Engineer: How does a small binder grip a site made largely of loops, where exposed hydrophobic side chains sit among charges and backbone groups needing hydrogen bonds? The target is a Streptomyces thioredoxin family protein.

Target: MIQVTNAEQYSTPLQTNPKVVVLFTAVWCGPCKLITPEFKRLSTAPENSTIAFAAIDVDQVPAVSEKAGIRAMPTFQTYFGGDKKGELLGADPQNLRRLVNELAGV

Starting minibinder: MTFEEKVELVLELIEKSGFKVAKGKPGYMKISDDEDLFLRRAFDENDNEVVVTLLFNKKTDELRIIEIEILN

The predicted pose of the binder on its target:
């Protein structure tokens, strides 16, 4: 799982990986803490080995959250070939698994 | 009154109470079909980091503070 601490670390995974899932999070965000274990589990699951998982702390890299157009946390975004393909707002494990599975099957 | 205007009024009340609300995006959690939580980072008068939890009830169109938690 990639920890993004600057704008270049956000852009580079999107340019170098066919499939990317991004979590927008913050350390003070309770719902983010609730969903992070599931995000990490998905990142290590063998069926998802073709997907790059990245986590972005919006307080460390505020320009990236603005560029990505998120409204609240946690937000997940999926990318294929550098193009945004999906988005999920909220700590929803079932829909997160669905979002990741859809990207995996591309 | 729009949802955004309700949020601004609540944030003004929080700041009048001695907190400084941090810039940035809120935390979010859906708790039912009619109720959402929004979480805001803020600081008290001693610069302790806190989280202010707002409850929005879609049925009554009301936004209210339900919790202020000191993070350490």

Analyst: The structures and outcomes here are all computed, not measured. Initially, binder P26 and Y28 form backbone hydrogen bonds with target M73. Binder M29 and L39 cover target P31, while binder R41, V51 and L71 gather around target W28.

Engineer: Does the binder gain from P to W at position 26 with G to M at 27?

Analyst: No, predicted binding falls sharply, and no reliable pose emerges. Loop residue P26 rests against target A72, and G27, in the first strand, grazes target W28, C29 and M73. The added bulk may obstruct backbone pairing.

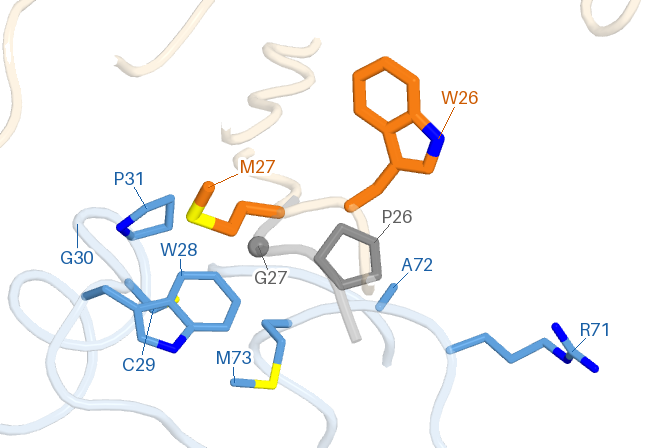
Binder P to W at 26 and G to M at 27 near target W28, A72 and M73, with old side chains gray, new ones orange and target residues blue. In every panel, a dashed line is a polar contact in that particular model; the text goes by what most predictions agree on, which may be fewer bonds.

Engineer: How do you rate K to R at position 25, Y to M at 28 and M to H at 29?

Analyst: Very harmful, by prediction. Originally, K25 pairs with target E66, Y28 lies against target L89 and G90, and M29 meets target P31 and L34. The mutant cannot be placed reliably, so the cause stays open.

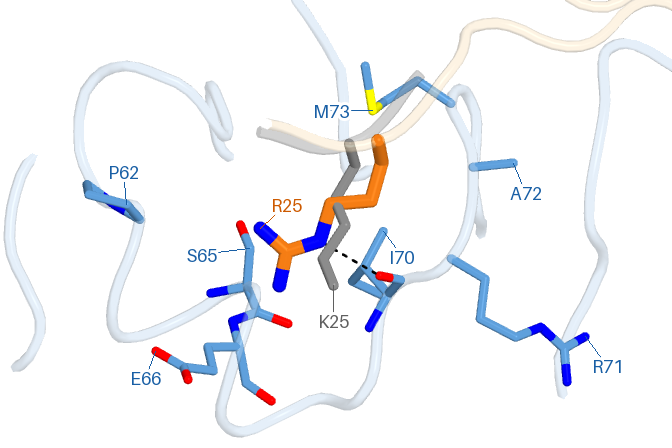
Binder K to R at 25 near target E66, I70 and R71.

Engineer: Is binding preserved with V to Y at position 51?

Analyst: No, it is predicted to drop greatly. This third-strand valine touches target W28, and tyrosine leaves the pose uncertain. Its ring may be too large there.

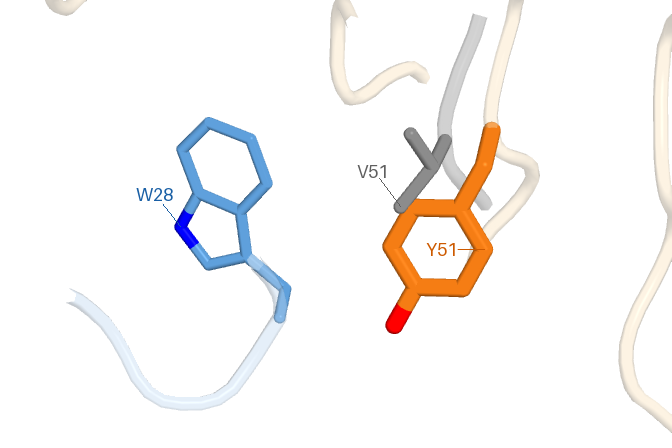
Binder V to Y at 51 near target W28.

Engineer: Is L to H at position 39 with R to Y at 41 a gain?

Analyst: No, a large predicted loss. On the second strand, H39 keeps contact with target P31 and adds a hydrogen bond to target G30's backbone. Y41 still meets target W28 but lacks arginine's salt bridge to target D59, a plausible cost.

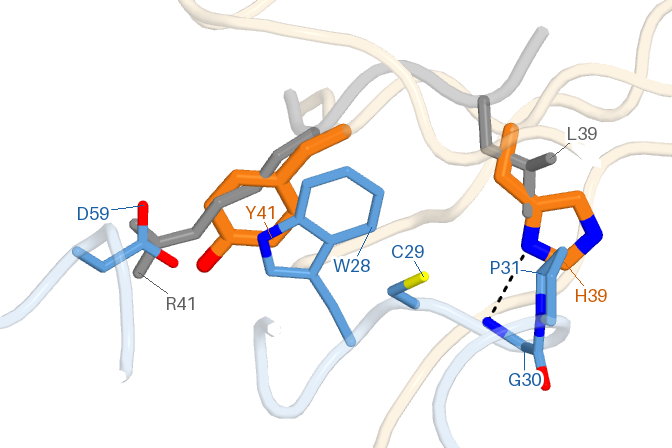
Binder L to H at 39 and R to Y at 41 near target W28, G30, P31 and D59.

Engineer: How does I to L at position 31 rate?

Analyst: Most likely neutral in the prediction. Neither side chain at this first-strand position steadily touches the target. The starting design remains the running best.

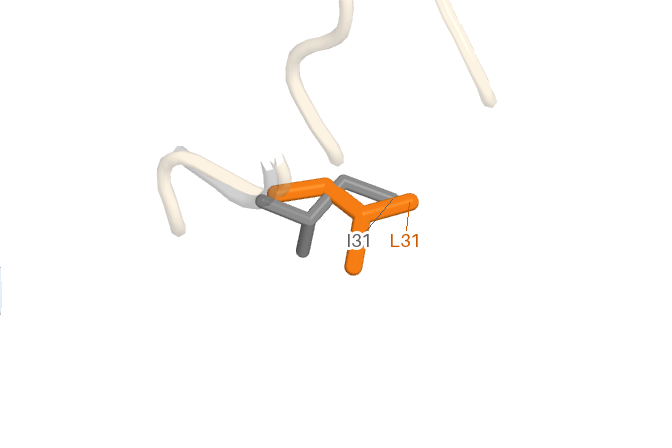
Binder I to L at 31, with no target residue nearby.

Engineer: Does L to I at position 11 preserve binding?

Analyst: Predicted binding is preserved and improved, making this the running best. Neither residue has a steady target contact, but in the same first helix, F3 now reaches target A72 and L89, and E4 forms a salt bridge with target R71. Isoleucine's different branching may adjust how that helix sits.

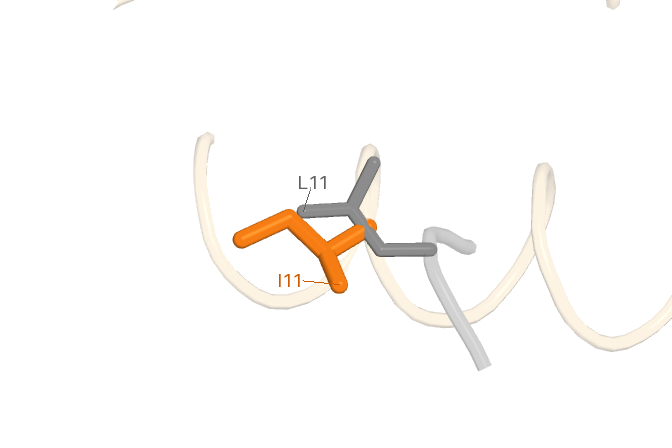
Binder L to I at 11, with the old binder overlaid on the new pose.

Engineer: Do F to Q at position 3, K to L at 25 and Y to F at 28 gain binding?

Analyst: No, the computed loss is large. Q3 keeps target L89 but gives up target R71 and A72. L25 adds target V58 and I70, and F28 retains tyrosine's contacts. Losing the ring at position 3 may matter, though that mutation is not isolated.

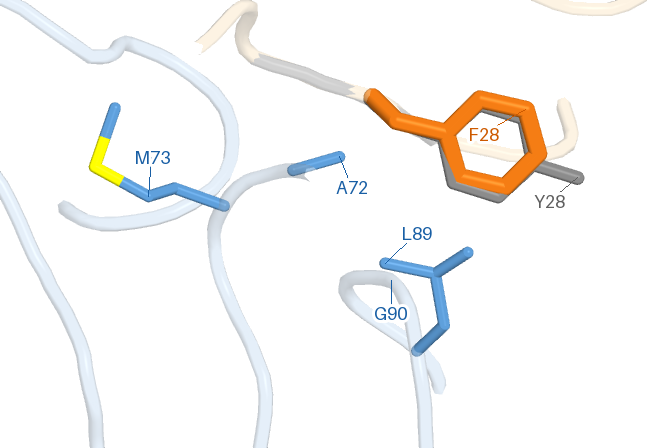
Binder Y to F at 28 near target M73, L89 and G90.

Engineer: How would you rate G to A at position 27 with R to H at 40?

Analyst: Beneficial, by prediction, and both carry forward. Where glycine only grazed the target, A27 nestles against target W28, C29 and P31, suggesting its methyl fills a small hollow. Binder position 40 only brushes target W28 either way. Meanwhile binder K25 loses target M73, and binder P26 loses target A72.

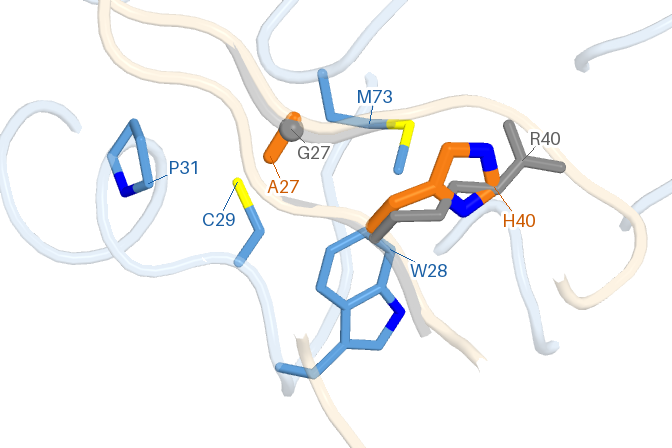
Binder G to A at 27 and R to H at 40 near target W28, C29 and P31.

Engineer: Is binding preserved with I to L at position 31 and F to L at 56?

Analyst: Yes, modelled binding is essentially preserved. Neither strand position steadily engages the target before or after, and the running best stays.

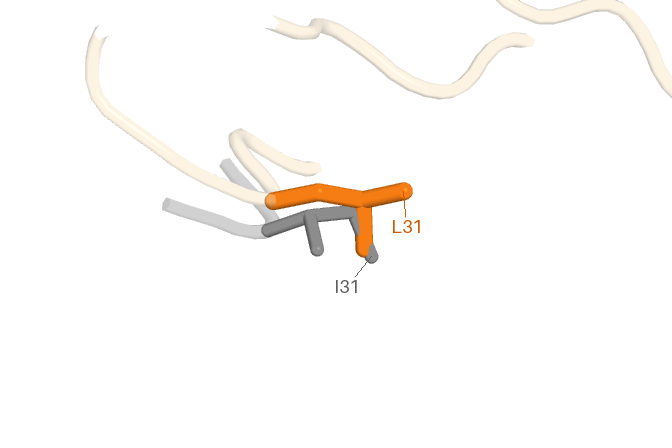
Binder I to L at 31, with no target residue in range.

Engineer: Are P to G at position 26, A to I at 27 and L to F at 39 a gain?

Analyst: No, predicted binding is far weaker, with no dependable pose. Isoleucine may overfill alanine's space, glycine may loosen the loop bonded to target M73, or phenylalanine may crowd target P31.

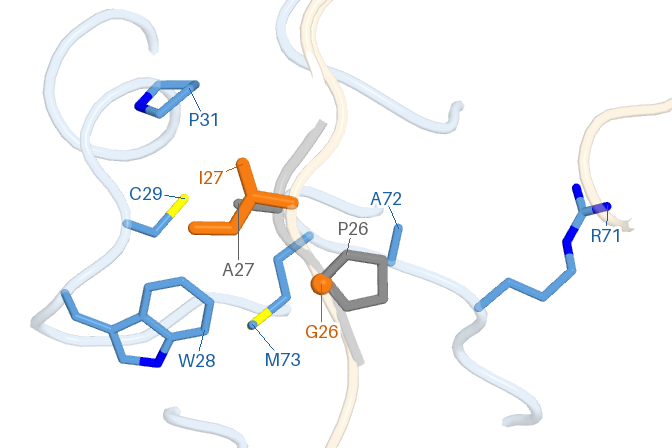
Binder P to G at 26 and A to I at 27 near target W28, P31 and M73.

Engineer: Rate K to P at position 23, L to Q at 39 and E to L at 49.

Analyst: Expected to be beneficial, and all three join the running best. Q39 trades leucine's contact with target P31 for a hydrogen bond to target G30's backbone. Binder L37 now covers target P31, and binder R41 regains its salt bridge to target D59, which had lapsed. Positions 23 and 49 make no steady target contact, but could contribute indirectly.

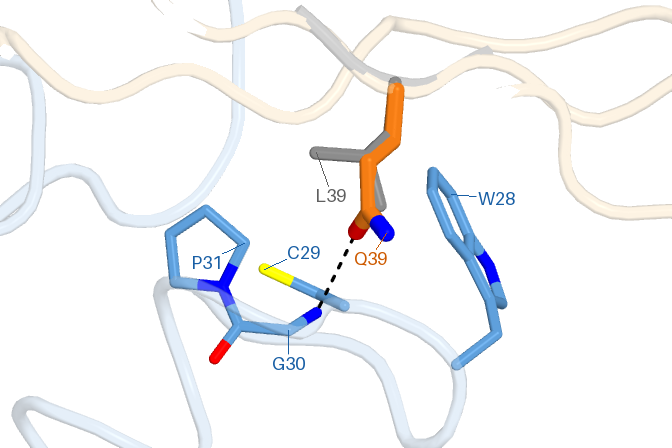
Binder L to Q at 39 near target G30 and P31.

Engineer: Is binding preserved with K to Y at position 25 and M to Y at 29?

Analyst: No, predicted binding is reduced. Y25 keeps target R71 and adds target V58, S65 and I70, while Y29 keeps methionine's partners, target P31, L34 and A91. However, binder L37 loses target P31, perhaps displaced by the added bulk.

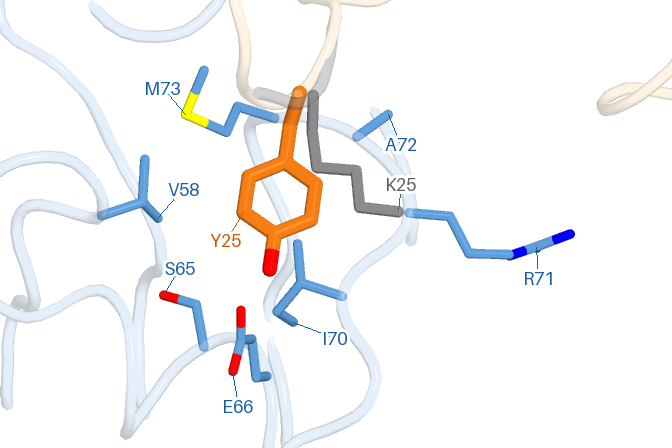
Binder K to Y at 25 near target V58, S65, I70 and R71.

Engineer: Does M to L at position 29 with V to P at 51 gain binding?

Analyst: No, it loses heavily in the prediction. L29 no longer reaches target L34, P51 scarcely meets target W28, and binder L71 loses that tryptophan. Proline lacks a backbone NH and may distort the strand.

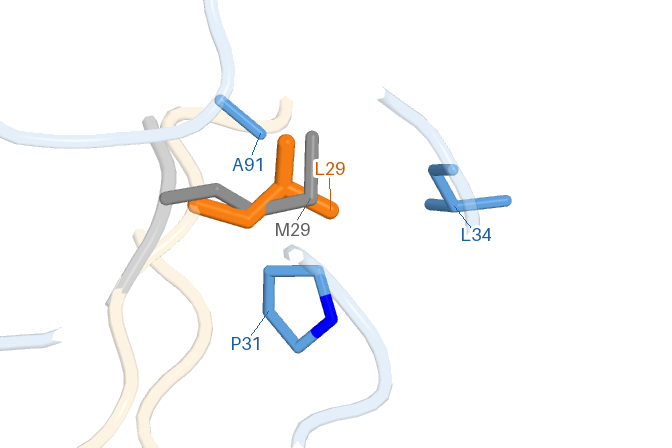
Binder M to L at 29 near target P31, L34 and A91.

Engineer: How do F to M at position 3, L to M at 37 and L to M at 71 rate?

Analyst: Most likely harmful, as modelled. M37 and M71 keep the leucines' contacts, but M3 misses target A72. A flexible chain may cover that patch less well than a flat ring.

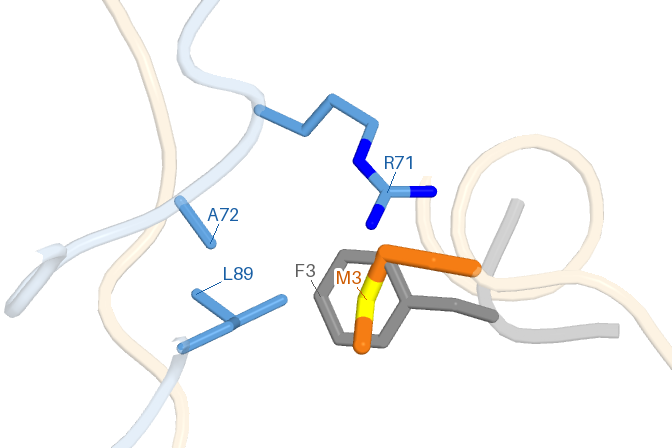
Binder F to M at 3 near target R71, A72 and L89.

Engineer: Does F to M at position 3 with L to E at 71 preserve binding?

Analyst: No, computed binding is reduced. M3 retains only target L89. E71, in a binder loop, still touches target W28, but a carboxylate probably suits that ring less than leucine does.

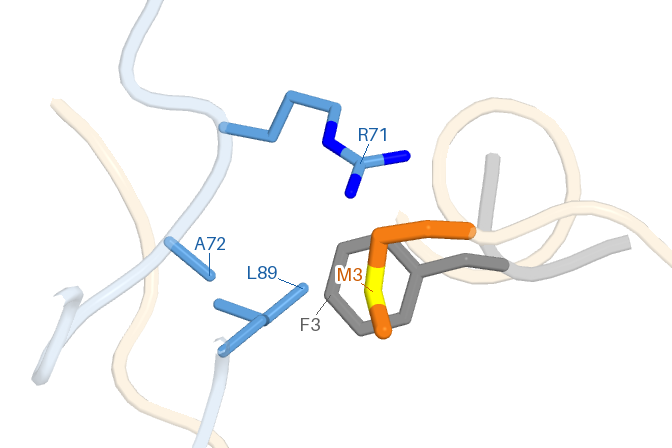
Binder F to M at 3 beside target R71, A72 and L89.

Engineer: Should Y to F at position 28, M to I at 29 and R to F at 41 count as a gain?

Analyst: No, the predicted loss is large, and the pose is unresolved. Phenylalanine cannot replace arginine's salt bridge to target D59, and isoleucine may lack methionine's reach, but no new contacts can confirm either idea.

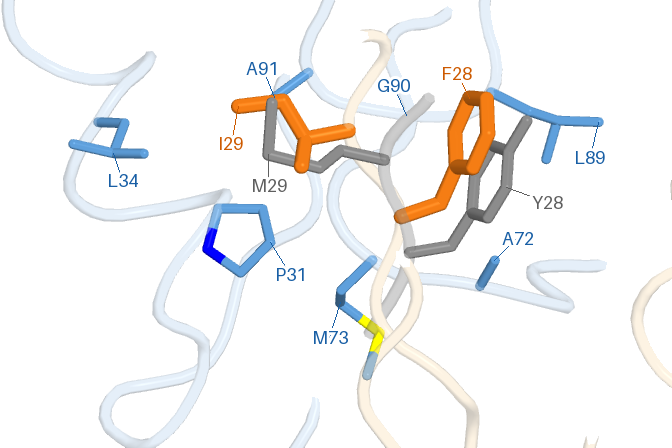
Binder Y to F at 28 and M to I at 29 near target P31, L34, M73 and L89.

Engineer: What is your rating of T to S at position 2?

Analyst: Neutral, by prediction. Neither loop residue holds a steady target contact, and threonine stays.

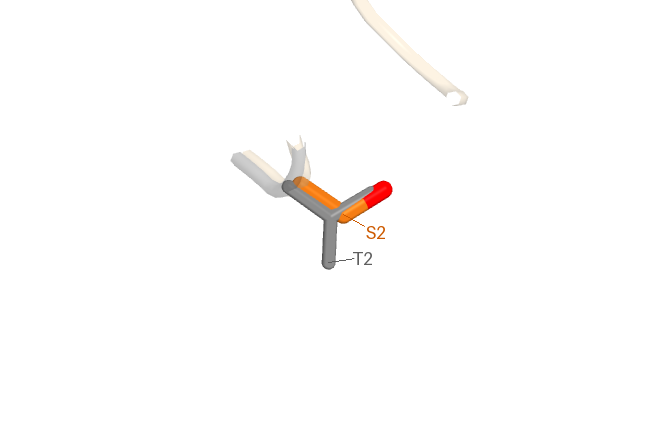
Binder T to S at 2, with no target residue nearby.

Engineer: Is binding preserved with K to D at position 25, M to R at 29 and L to K at 71?

Analyst: No, it is predicted to weaken. D25 and R29 keep their predecessors' contacts, but K71 leaves target W28, and binder E4 replaces F3 against target R71. Putting charges beside hydrophobic patches probably costs something.

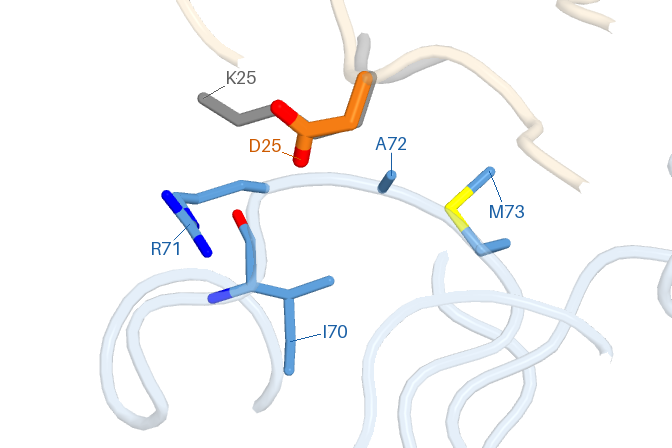
Binder K to D at 25 near target I70 and R71.

Engineer: Which design is best overall?

Analyst: The one carrying L to I at 11, K to P at 23, G to A at 27, L to Q at 39, R to H at 40 and E to L at 49. Its predicted binding is far better than the start's, with a confidently modelled interface.

Final design: MTFEEKVELVIELIEKSGFKVAPGKPAYMKISDDEDLFQHRAFDENDNLVVVTLLFNKKTDELRIIEIEILN

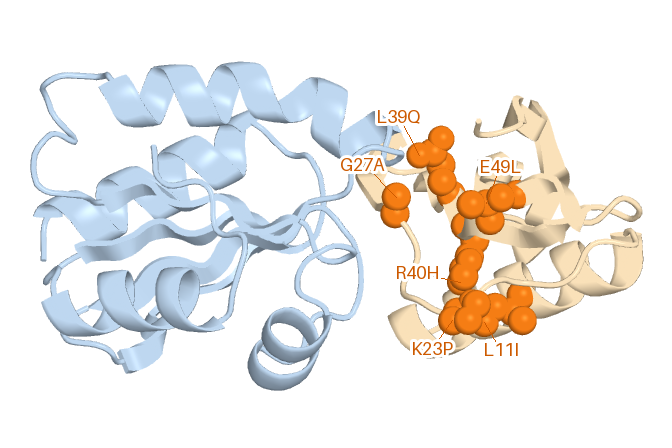
The final complex, with the target pale blue, the binder pale orange and side chains that differ from the start as orange spheres.

Engineer: What does this target want from a binder?

Analyst: The predictions favor backbone pairing from binder P26 and Y28 to target M73, with a small alanine between them. They favor hydrophobic cover of moderate size: binder M29 and L37 over target P31, and binder V51 and L71 against target W28. An aromatic F3 on the binder spans target R71, A72 and L89. Polar partners complete the interface, with binder E4 to target R71, binder R41 to target D59, and binder Q39 to target G30's backbone.

They disfavor mutants with bulk at binder position 27, tyrosine or proline at 51, charge at 71, or replacements for F3, M29 or R41. Most of those mutations come in combinations, so their individual costs are inferred. Positions away from the target also deserve attention, since isoleucine at 11 improves predicted binding without a steady contact of its own.